# Shaping a minibinder against a Clostridium botulinum ComF family protein

The target is a ComF family protein from Clostridium botulinum, possibly just one domain of it, and the binder is a 76-residue minibinder.

Target sequence: ISLVSSVYYSGNVKELILKLKYKSEFISGKAFINYMMDTIDIHHIKFDIITYVPSSKKALKERGYNQGEYLAKLVAEKTNKKVVKVLEKSKKTKDQIGLTKNQRWENLKNSFKCVDINKIQGKNILLVDDVLTTGATTFYCSKEMILNGAKDVSILTVAKSTL

Starting binder: MIRELVRRMVRILRRRGGDREELRRLFRRLREQGLSNAEIMRQLFKLIDSDKNPSEKEYFNKMQRMAEFFMSEARQ

Predicted starting complex, target first:
């Protein structure tokens, strides 16, 4: 498993991520794709398919799209790789607002399941998300894919938060 | 042999402040046996998940420590 972030979550980066999440301003995505591609090149990340952290039903209703999926599609255009949906979020998760770091790890147990397992078997997978915080979400996503036959998982986020 | 190395890694992950250098040595030995990072992680996940009566705190501490170890090692 490789975990890399392109930038720190600070001032202008934070504003651009919020615009992507809540205002669907796809110009922000174009600013991020160059950083993400540089990160892939610098770290020599190799992958066969691209997937993304699934959104909750609440987040999809509020924003109308999955920003991780959008970012994954931008990487796919630059690398000529396919984006495949291979994870979905369970109904068992609670909102993470107000949770401690330990509570976030507890809340996310069994929160993800693989769909379309045949597409991940033996594959090197690039898992895309926008911001890395504790790493719990991406780690549990990786666990699910590895247990279902992924060859390796690399995690790419746009930004890393020190929160 | 692989089972024993994996069991030793899980024992270290159980301990608060567990020996990170010993984890690294065991990880290298498993890789020398031909296992990929993902295969090593799969073996660890299977062993941790096979515990029928874990305390929830102990389980999540192992997951957090495992994540910290592999994410740190993967950057090298």
């Amino acid at each position: 498993i490789s975990l890399v972030s392109s930038v720190y979550y600070s001032g202008n980066v934070k504003e651009l991520i919020l615009k992507l999440k809540y205002k669907s301003e796809f110009i922000s995505g174009k600013a991020f794709i160059n950083y993400m591609m540089d990160t892939i090149d610098i770290h020599h990340i190799k992958f066969d398919i691209i997937t993304y952290v699934p959104s909750s039903k609440k987040a999809l209703k509020e924003r109308g799209y999955n920003q991780g999926e959008y970012l994954a599609k931008l990487v796919a255009e630059k690398t000529n790789k396919k984006v495949v949906k291979v994870l979905e979020k369970s109904k068992k998760t609670k909102d993470q607002i107000g949770l401690t770091k330990n509570q976030r790890w507890e809340n996310l147990k069994n929160s993800f399941k693989c769909v379309d397992i045949n597409k991940i078997q033996g594959k090197n997978i690039l898992l895309v998300d926008d911001v890395l915080t504790t790493g719990a979400t991406t780690f549990y996503c990786s666990k699910e894919m590895i247990l279902n036959g992924a060859k390796d998982v690399s995690i790419l986020t746009v930004a890393k938060s020190t929160l | 042999m692989i089972r024993e190395l994996v069991r030793r890694m899980v024992r270290i992950l159980r301990r608060r402040g567990g020996d990170r250098e010993e984890l690294r040595r065991l990880f290298r030995r498993l890789r020398e046996q031909g296992l990929s990072n993902a295969e090593i992680m799969r073996q660890l996940f299977k062993l941790i998940d096979s515990d029928k009566n874990p305390s929830e705190k102990e389980y999540f501490n192992k997951m957090q420590r495992m994540a910290e170890f592999f994410m740190s090692e993967a950057r090298q």

The target site includes the helical residues Trp105, Phe139, Tyr140, Ile146 and Leu147, along with polar Asn102, Glu106 and Lys143. Loops contribute Ile1, Leu3, Lys109 and Gly149 to Lys151, and a strand adds Asp152. The binder approaches with helices 3 and 4.

All structures and outcomes here are computed predictions, which real binding may not follow. Each candidate carries replacements in the binder and is compared with the parent, the best design up to that point.

## 1. Y59F

Tyr59, in helix 4, rests against target Lys109 and hydrogen-bonds to Lys143. The replacement is predicted to weaken binding. Phe59 keeps the Lys109 contact but cannot make the hydrogen bond. Other contacts also rearrange, but the missing hydroxyl is the likeliest cause.

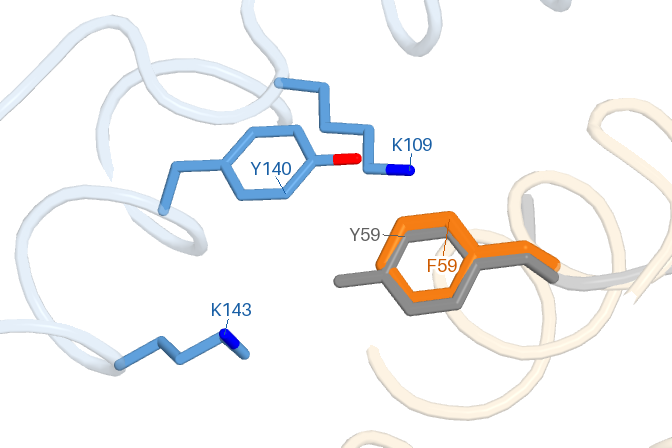
Y59F with target Lys109, Tyr140 and Lys143; in close-ups the old side chain is gray, the new one orange and target residues blue. Here and below, any dashes link polar atoms that lie close in one sampled model; only those that persist from model to model count as bonds in the text.

## 2. A67S

Ala67, in helix 4, lies against target Trp105 and Phe139. Computed binding goes up with serine, and this candidate becomes the parent. Ser67 touches the same rings, while binder Met71 loses contact with Phe139. The contacts do not explain the gain.

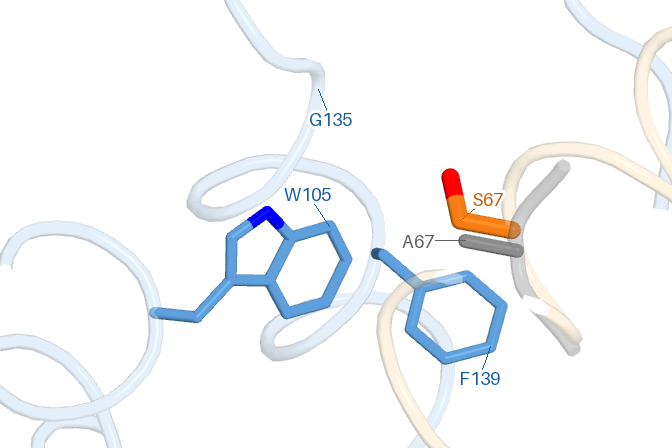
A67S with target Trp105, Gly135 and Phe139.

## 3. F60G

Phe60, also in helix 4, presses on target Trp105, Glu106 and Lys109. Glycine is predicted to be strongly beneficial and is carried forward. Gly60 only grazes the target, but binder Lys57 now reaches Glu106, Tyr59 meets Tyr140, and Glu56 no longer sits close to the like-charged Glu106. The bulky ring probably kept the helix from seating well.

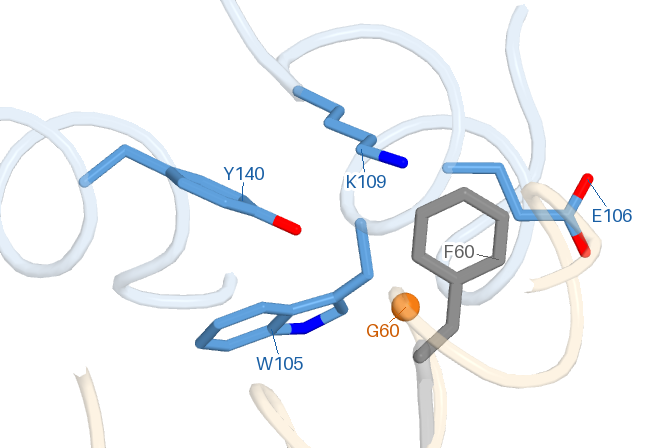
F60G with target Trp105, Glu106, Lys109 and Tyr140.

## 4. A38V and Q64R

Ala38, in helix 3, just brushes target Ile146, Lys151 and Asp152, while Gln64, in helix 4, lies on Trp105. The pair is computed to be favorable, and both join the parent. Val38 packs against the residues alanine only approached, and Arg64 keeps Trp105 while adding a hydrogen bond to Asn102. Either or both could account for the gain.

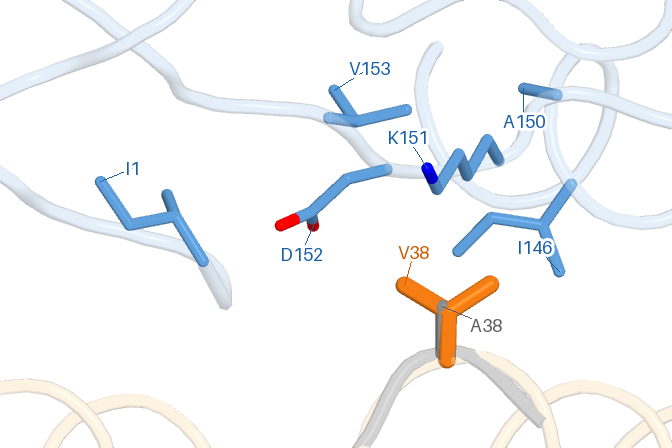
A38V with target Ile1, Ile146 and Ala150 to Val153.

## 5. F45Y and R64M

Phe45, in helix 3, sits against target Phe139, Lys143, Ile146 and Leu147; Arg64 contacts Asn102 and Trp105. Together the replacements are predicted to be deleterious. Tyr45 keeps the same neighbors, and Met64 packs against target Lys101, Asn102 and Trp105 without the hydrogen bond. Binder Glu68 gains a salt bridge to Lys101, while Met63 leaves Phe139. The cost may lie in the lost bond or in a hydroxyl entering a largely nonpolar patch.

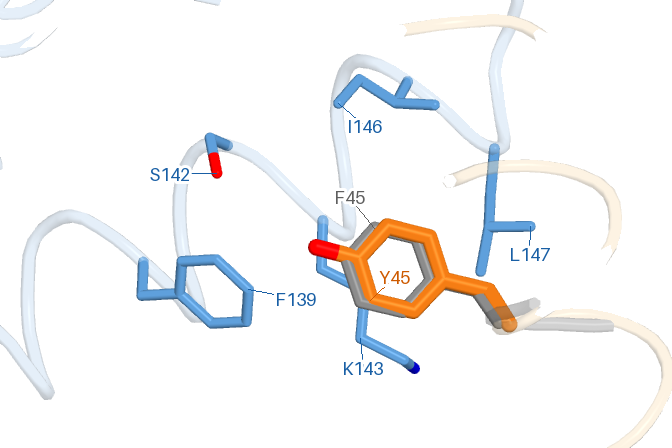
F45Y with target Phe139, Ser142, Lys143, Ile146 and Leu147.

## 6. V38R

Val38 nestles against target Ile146, Lys151 and Asp152. With arginine, computed binding drops sharply. Arg38 retains only Lys151, and binder Arg42 loses its hydrogen bond to the Ala150 backbone. A long, charged side chain seems to fit this spot poorly and to disturb its neighbor.

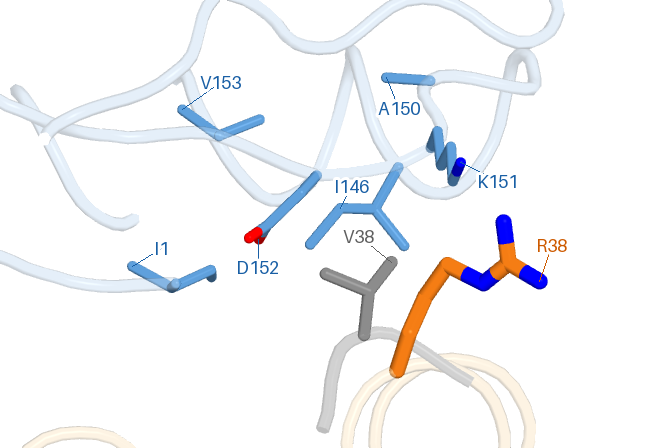
V38R with target Ile1, Ile146 and Ala150 to Val153.

## 7. D49G

Asp49, in helix 3, forms a salt bridge with target Lys143. Glycine is predicted to weaken binding greatly, and the binder can no longer be placed reliably. Losing the charge pair is a plausible cause, though glycine may also loosen the helix.

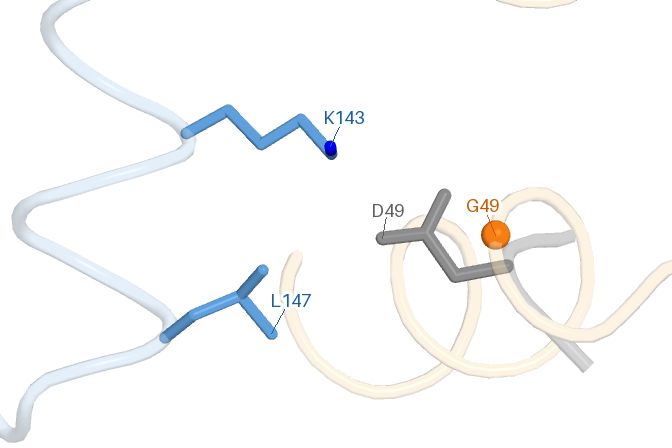
D49G, overlaid on the parent's pose, with target Lys143 and Leu147.

## 8. R42Q and Y59F

Arg42, in helix 3, packs against target Ile146 and hydrogen-bonds to the backbone of Ile146 and Ala150. Tyr59 touches Lys109 and Tyr140 and bonds to Lys143. The combination is computed to be highly unfavorable, and no trustworthy binding mode emerges. Polar contacts on both helices are probably lost. Y59F was unfavorable alone in an earlier parent, so the blame cannot go entirely to Gln42.

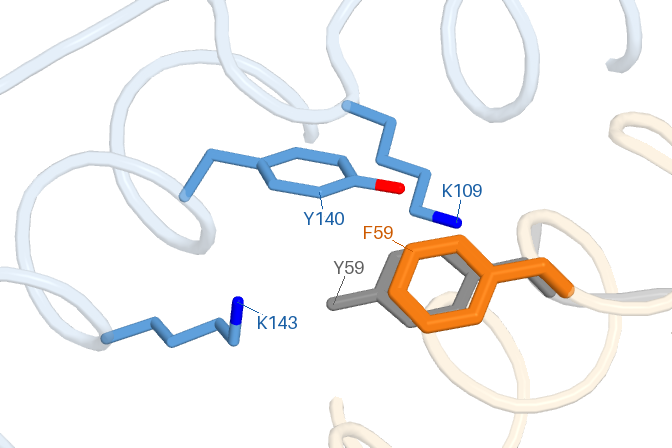
Y59F, overlaid on the parent's pose, with target Lys109, Tyr140 and Lys143.

## 9. R42T

Here Arg42, with its bonds to the target backbone at Ile146 and Ala150, changes alone. Computed binding falls steeply. The binder shifts, leaving Thr42 in glancing contact with target Leu16 and Lys19. Arginine's reach and hydrogen-bond donors appear to hold helix 3 in place, a job threonine is too short for.

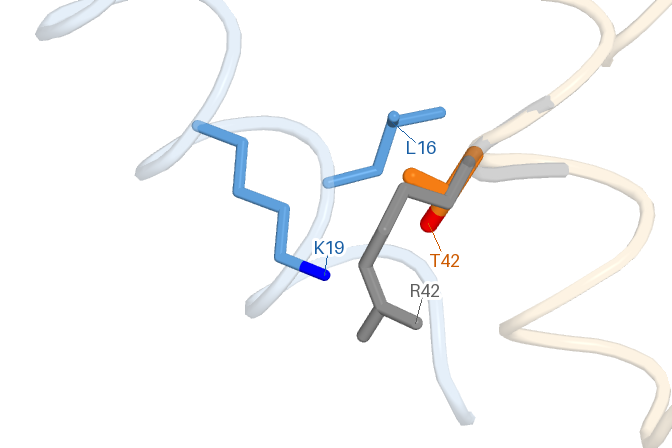
R42T with target Leu16 and Lys19, the parent laid onto the new pose.

## 10. G60V

Gly60 lies lightly against target Trp105, Glu106 and Tyr140. Valine is predicted to be neutral, so the parent keeps glycine. Val60 packs against Trp105 and Glu106, but binder Lys57 loses Glu106 and Arg64 comes near the like-charged target Lys101. These changes may cancel, and the earlier trouble with phenylalanine looks like a matter of size.

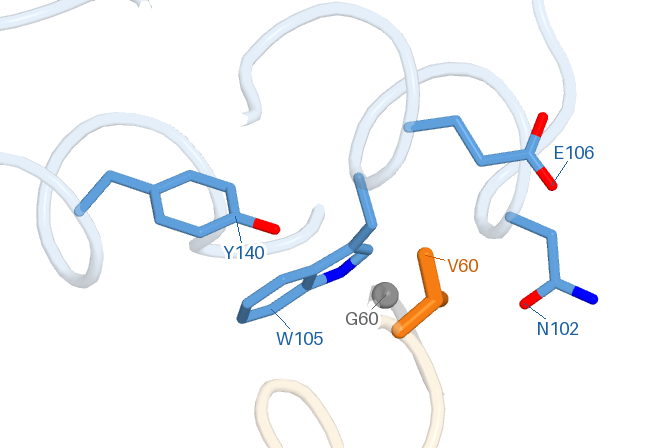
G60V with target Asn102, Trp105, Glu106 and Tyr140.

## 11. M41D

Met41, in helix 3, contacts target Phe139 and Ile146. Aspartate is predicted to be severely deleterious, leaving the binder's placement uncertain. It presumably removes hydrophobic packing and brings a charge to a surface that cannot compensate for it.

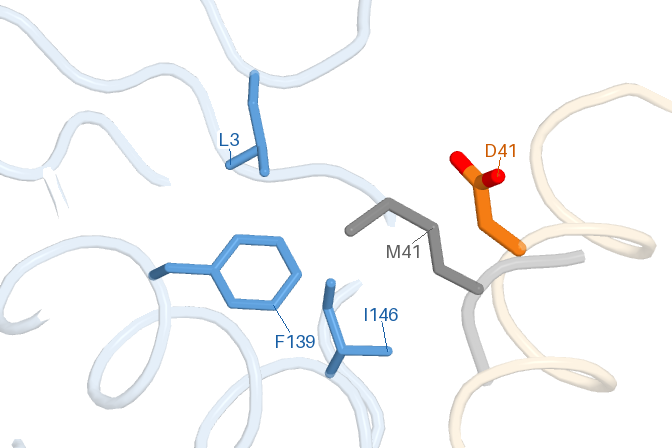
M41D, overlaid on the parent's pose, with target Leu3, Phe139 and Ile146.

## 12. K57R

Lys57, in helix 4, leans on target Glu106. Computed binding hardly moves, and lysine stays. Arg57 makes the same contact with the same charge, so the two appear interchangeable.

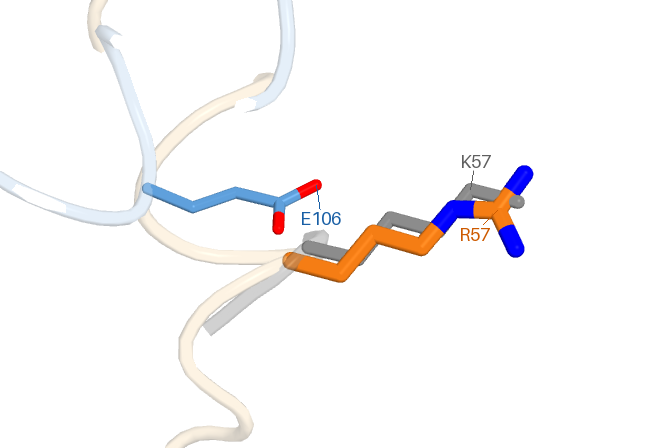
K57R with target Glu106.

## 13. R42M and A74S

Arg42 bonds to the target backbone at Ile146 and Ala150, whereas Ala74, in helix 4, has no consistent contact. This candidate is predicted to bind much more weakly. Met42 still packs against Ile146 but makes neither hydrogen bond, and Ser74 skims target Ile1 and Leu3. The effects are not separated, but the other results at position 42 point toward the lost bonds.

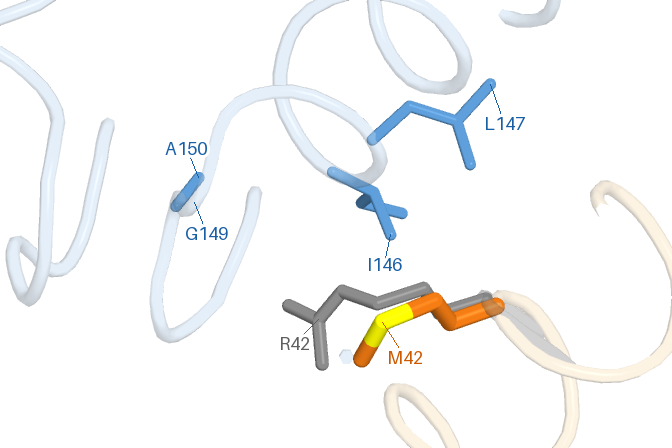
R42M with target Ile146, Leu147, Gly149 and Ala150.

## 14. E56H

Glu56, in helix 4, makes only faint contact with target Glu106. Histidine is computed to make little difference and is not kept. His56 brushes Glu106 and Lys109, probably too lightly to matter.

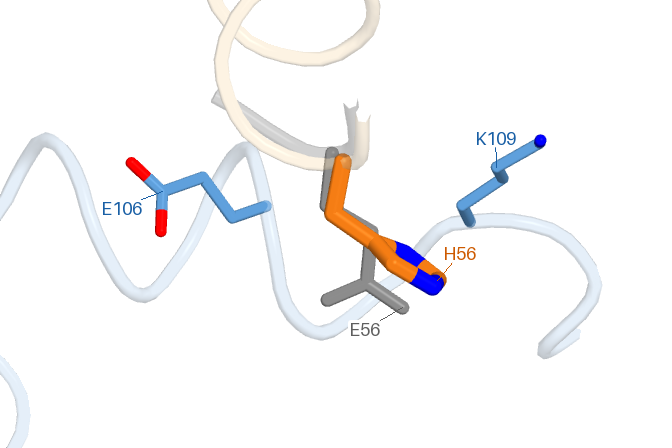
E56H with target Glu106 and Lys109.

## 15. A74P

Ala74, near the binder's C terminus, has no stable partner on the target. Predicted binding is essentially unchanged, and alanine remains. Pro74 finds no partner either. Proline usually disrupts helices, but this close to the chain's end it may cost little.

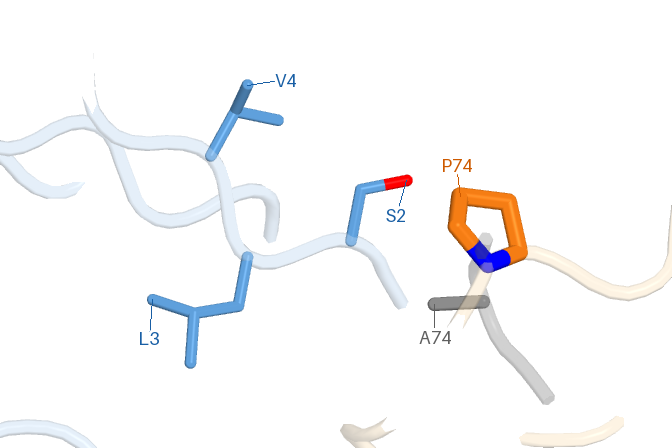
A74P with target Ser2, Leu3 and Val4.

## 16. E56Q

Glu56 sits at the fringe of target Glu106. The replacement is predicted to be neutral and is not adopted. Gln56 is just as loosely engaged, suggesting that there is little repulsion to relieve in this parent.

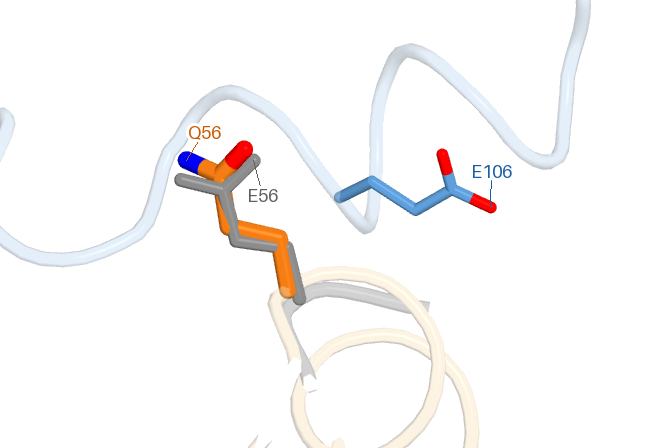
E56Q with target Glu106.

## 17. M71F

Met71, in helix 4, rests on target Leu3. Computed binding stays about level with phenylalanine, and the parent is retained. Phe71 spreads across target Ile1, Ser2, Leu3, Phe139 and Ile155. Why the wider contact brings no gain is unclear.

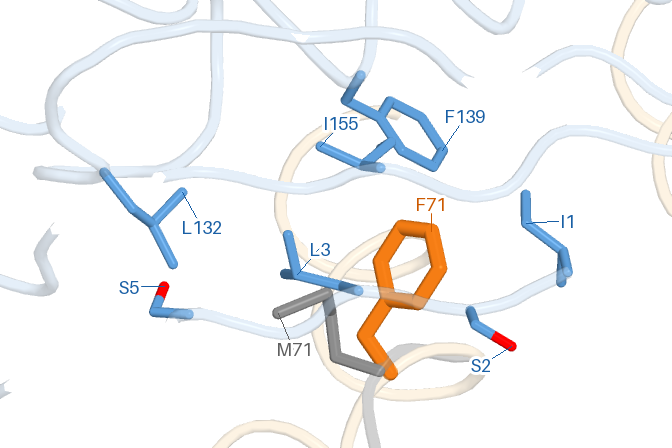
M71F with target Ile1, Ser2, Leu3, Ser5, Leu132, Phe139 and Ile155.

## What the target wants from a binder

The best design is candidate 4, carrying A38V, F60G, Q64R and A67S. Its interface is modelled with confidence, and it is predicted to bind far better than the starting design.

Final binder: MIRELVRRMVRILRRRGGDREELRRLFRRLREQGLSNVEIMRQLFKLIDSDKNPSEKEYGNKMRRMSEFFMSEARQ

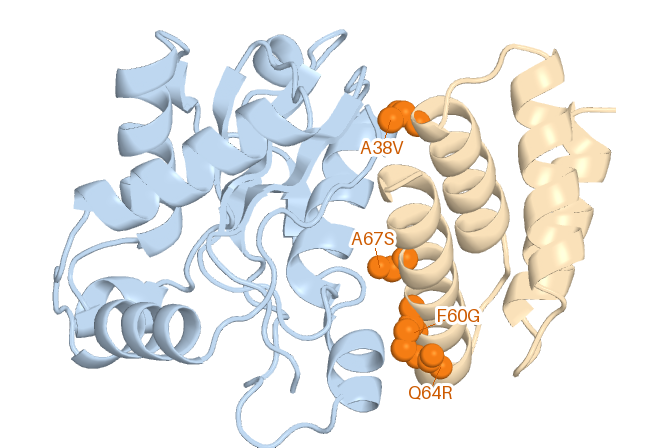
The final complex, with the target pale blue, the binder pale orange and side chains that differ from the start as orange spheres.

On helix 3, the predictions favor a compact nonpolar residue at 38, hydrophobic Met41 and Phe45 against target Phe139 and Ile146, Arg42 reaching the target backbone, and Asp49 paired with target Lys143.

On helix 4, they favor Tyr59 bonding to that same lysine, glycine or valine at 60, and serine over alanine at 67. Arg64 bonds to target Asn102, though its contribution is never isolated. Met63 and Met66 cover the target's aromatic patch but are untested. Positions 56, 57, 71 and 74 tolerate the single replacements tried, without predicted gain.

The changes to avoid, by these predictions, are a bulky ring at 60, arginine at 38, an acid at 41, and loss of the polar interactions made by Arg42, Asp49 or Tyr59.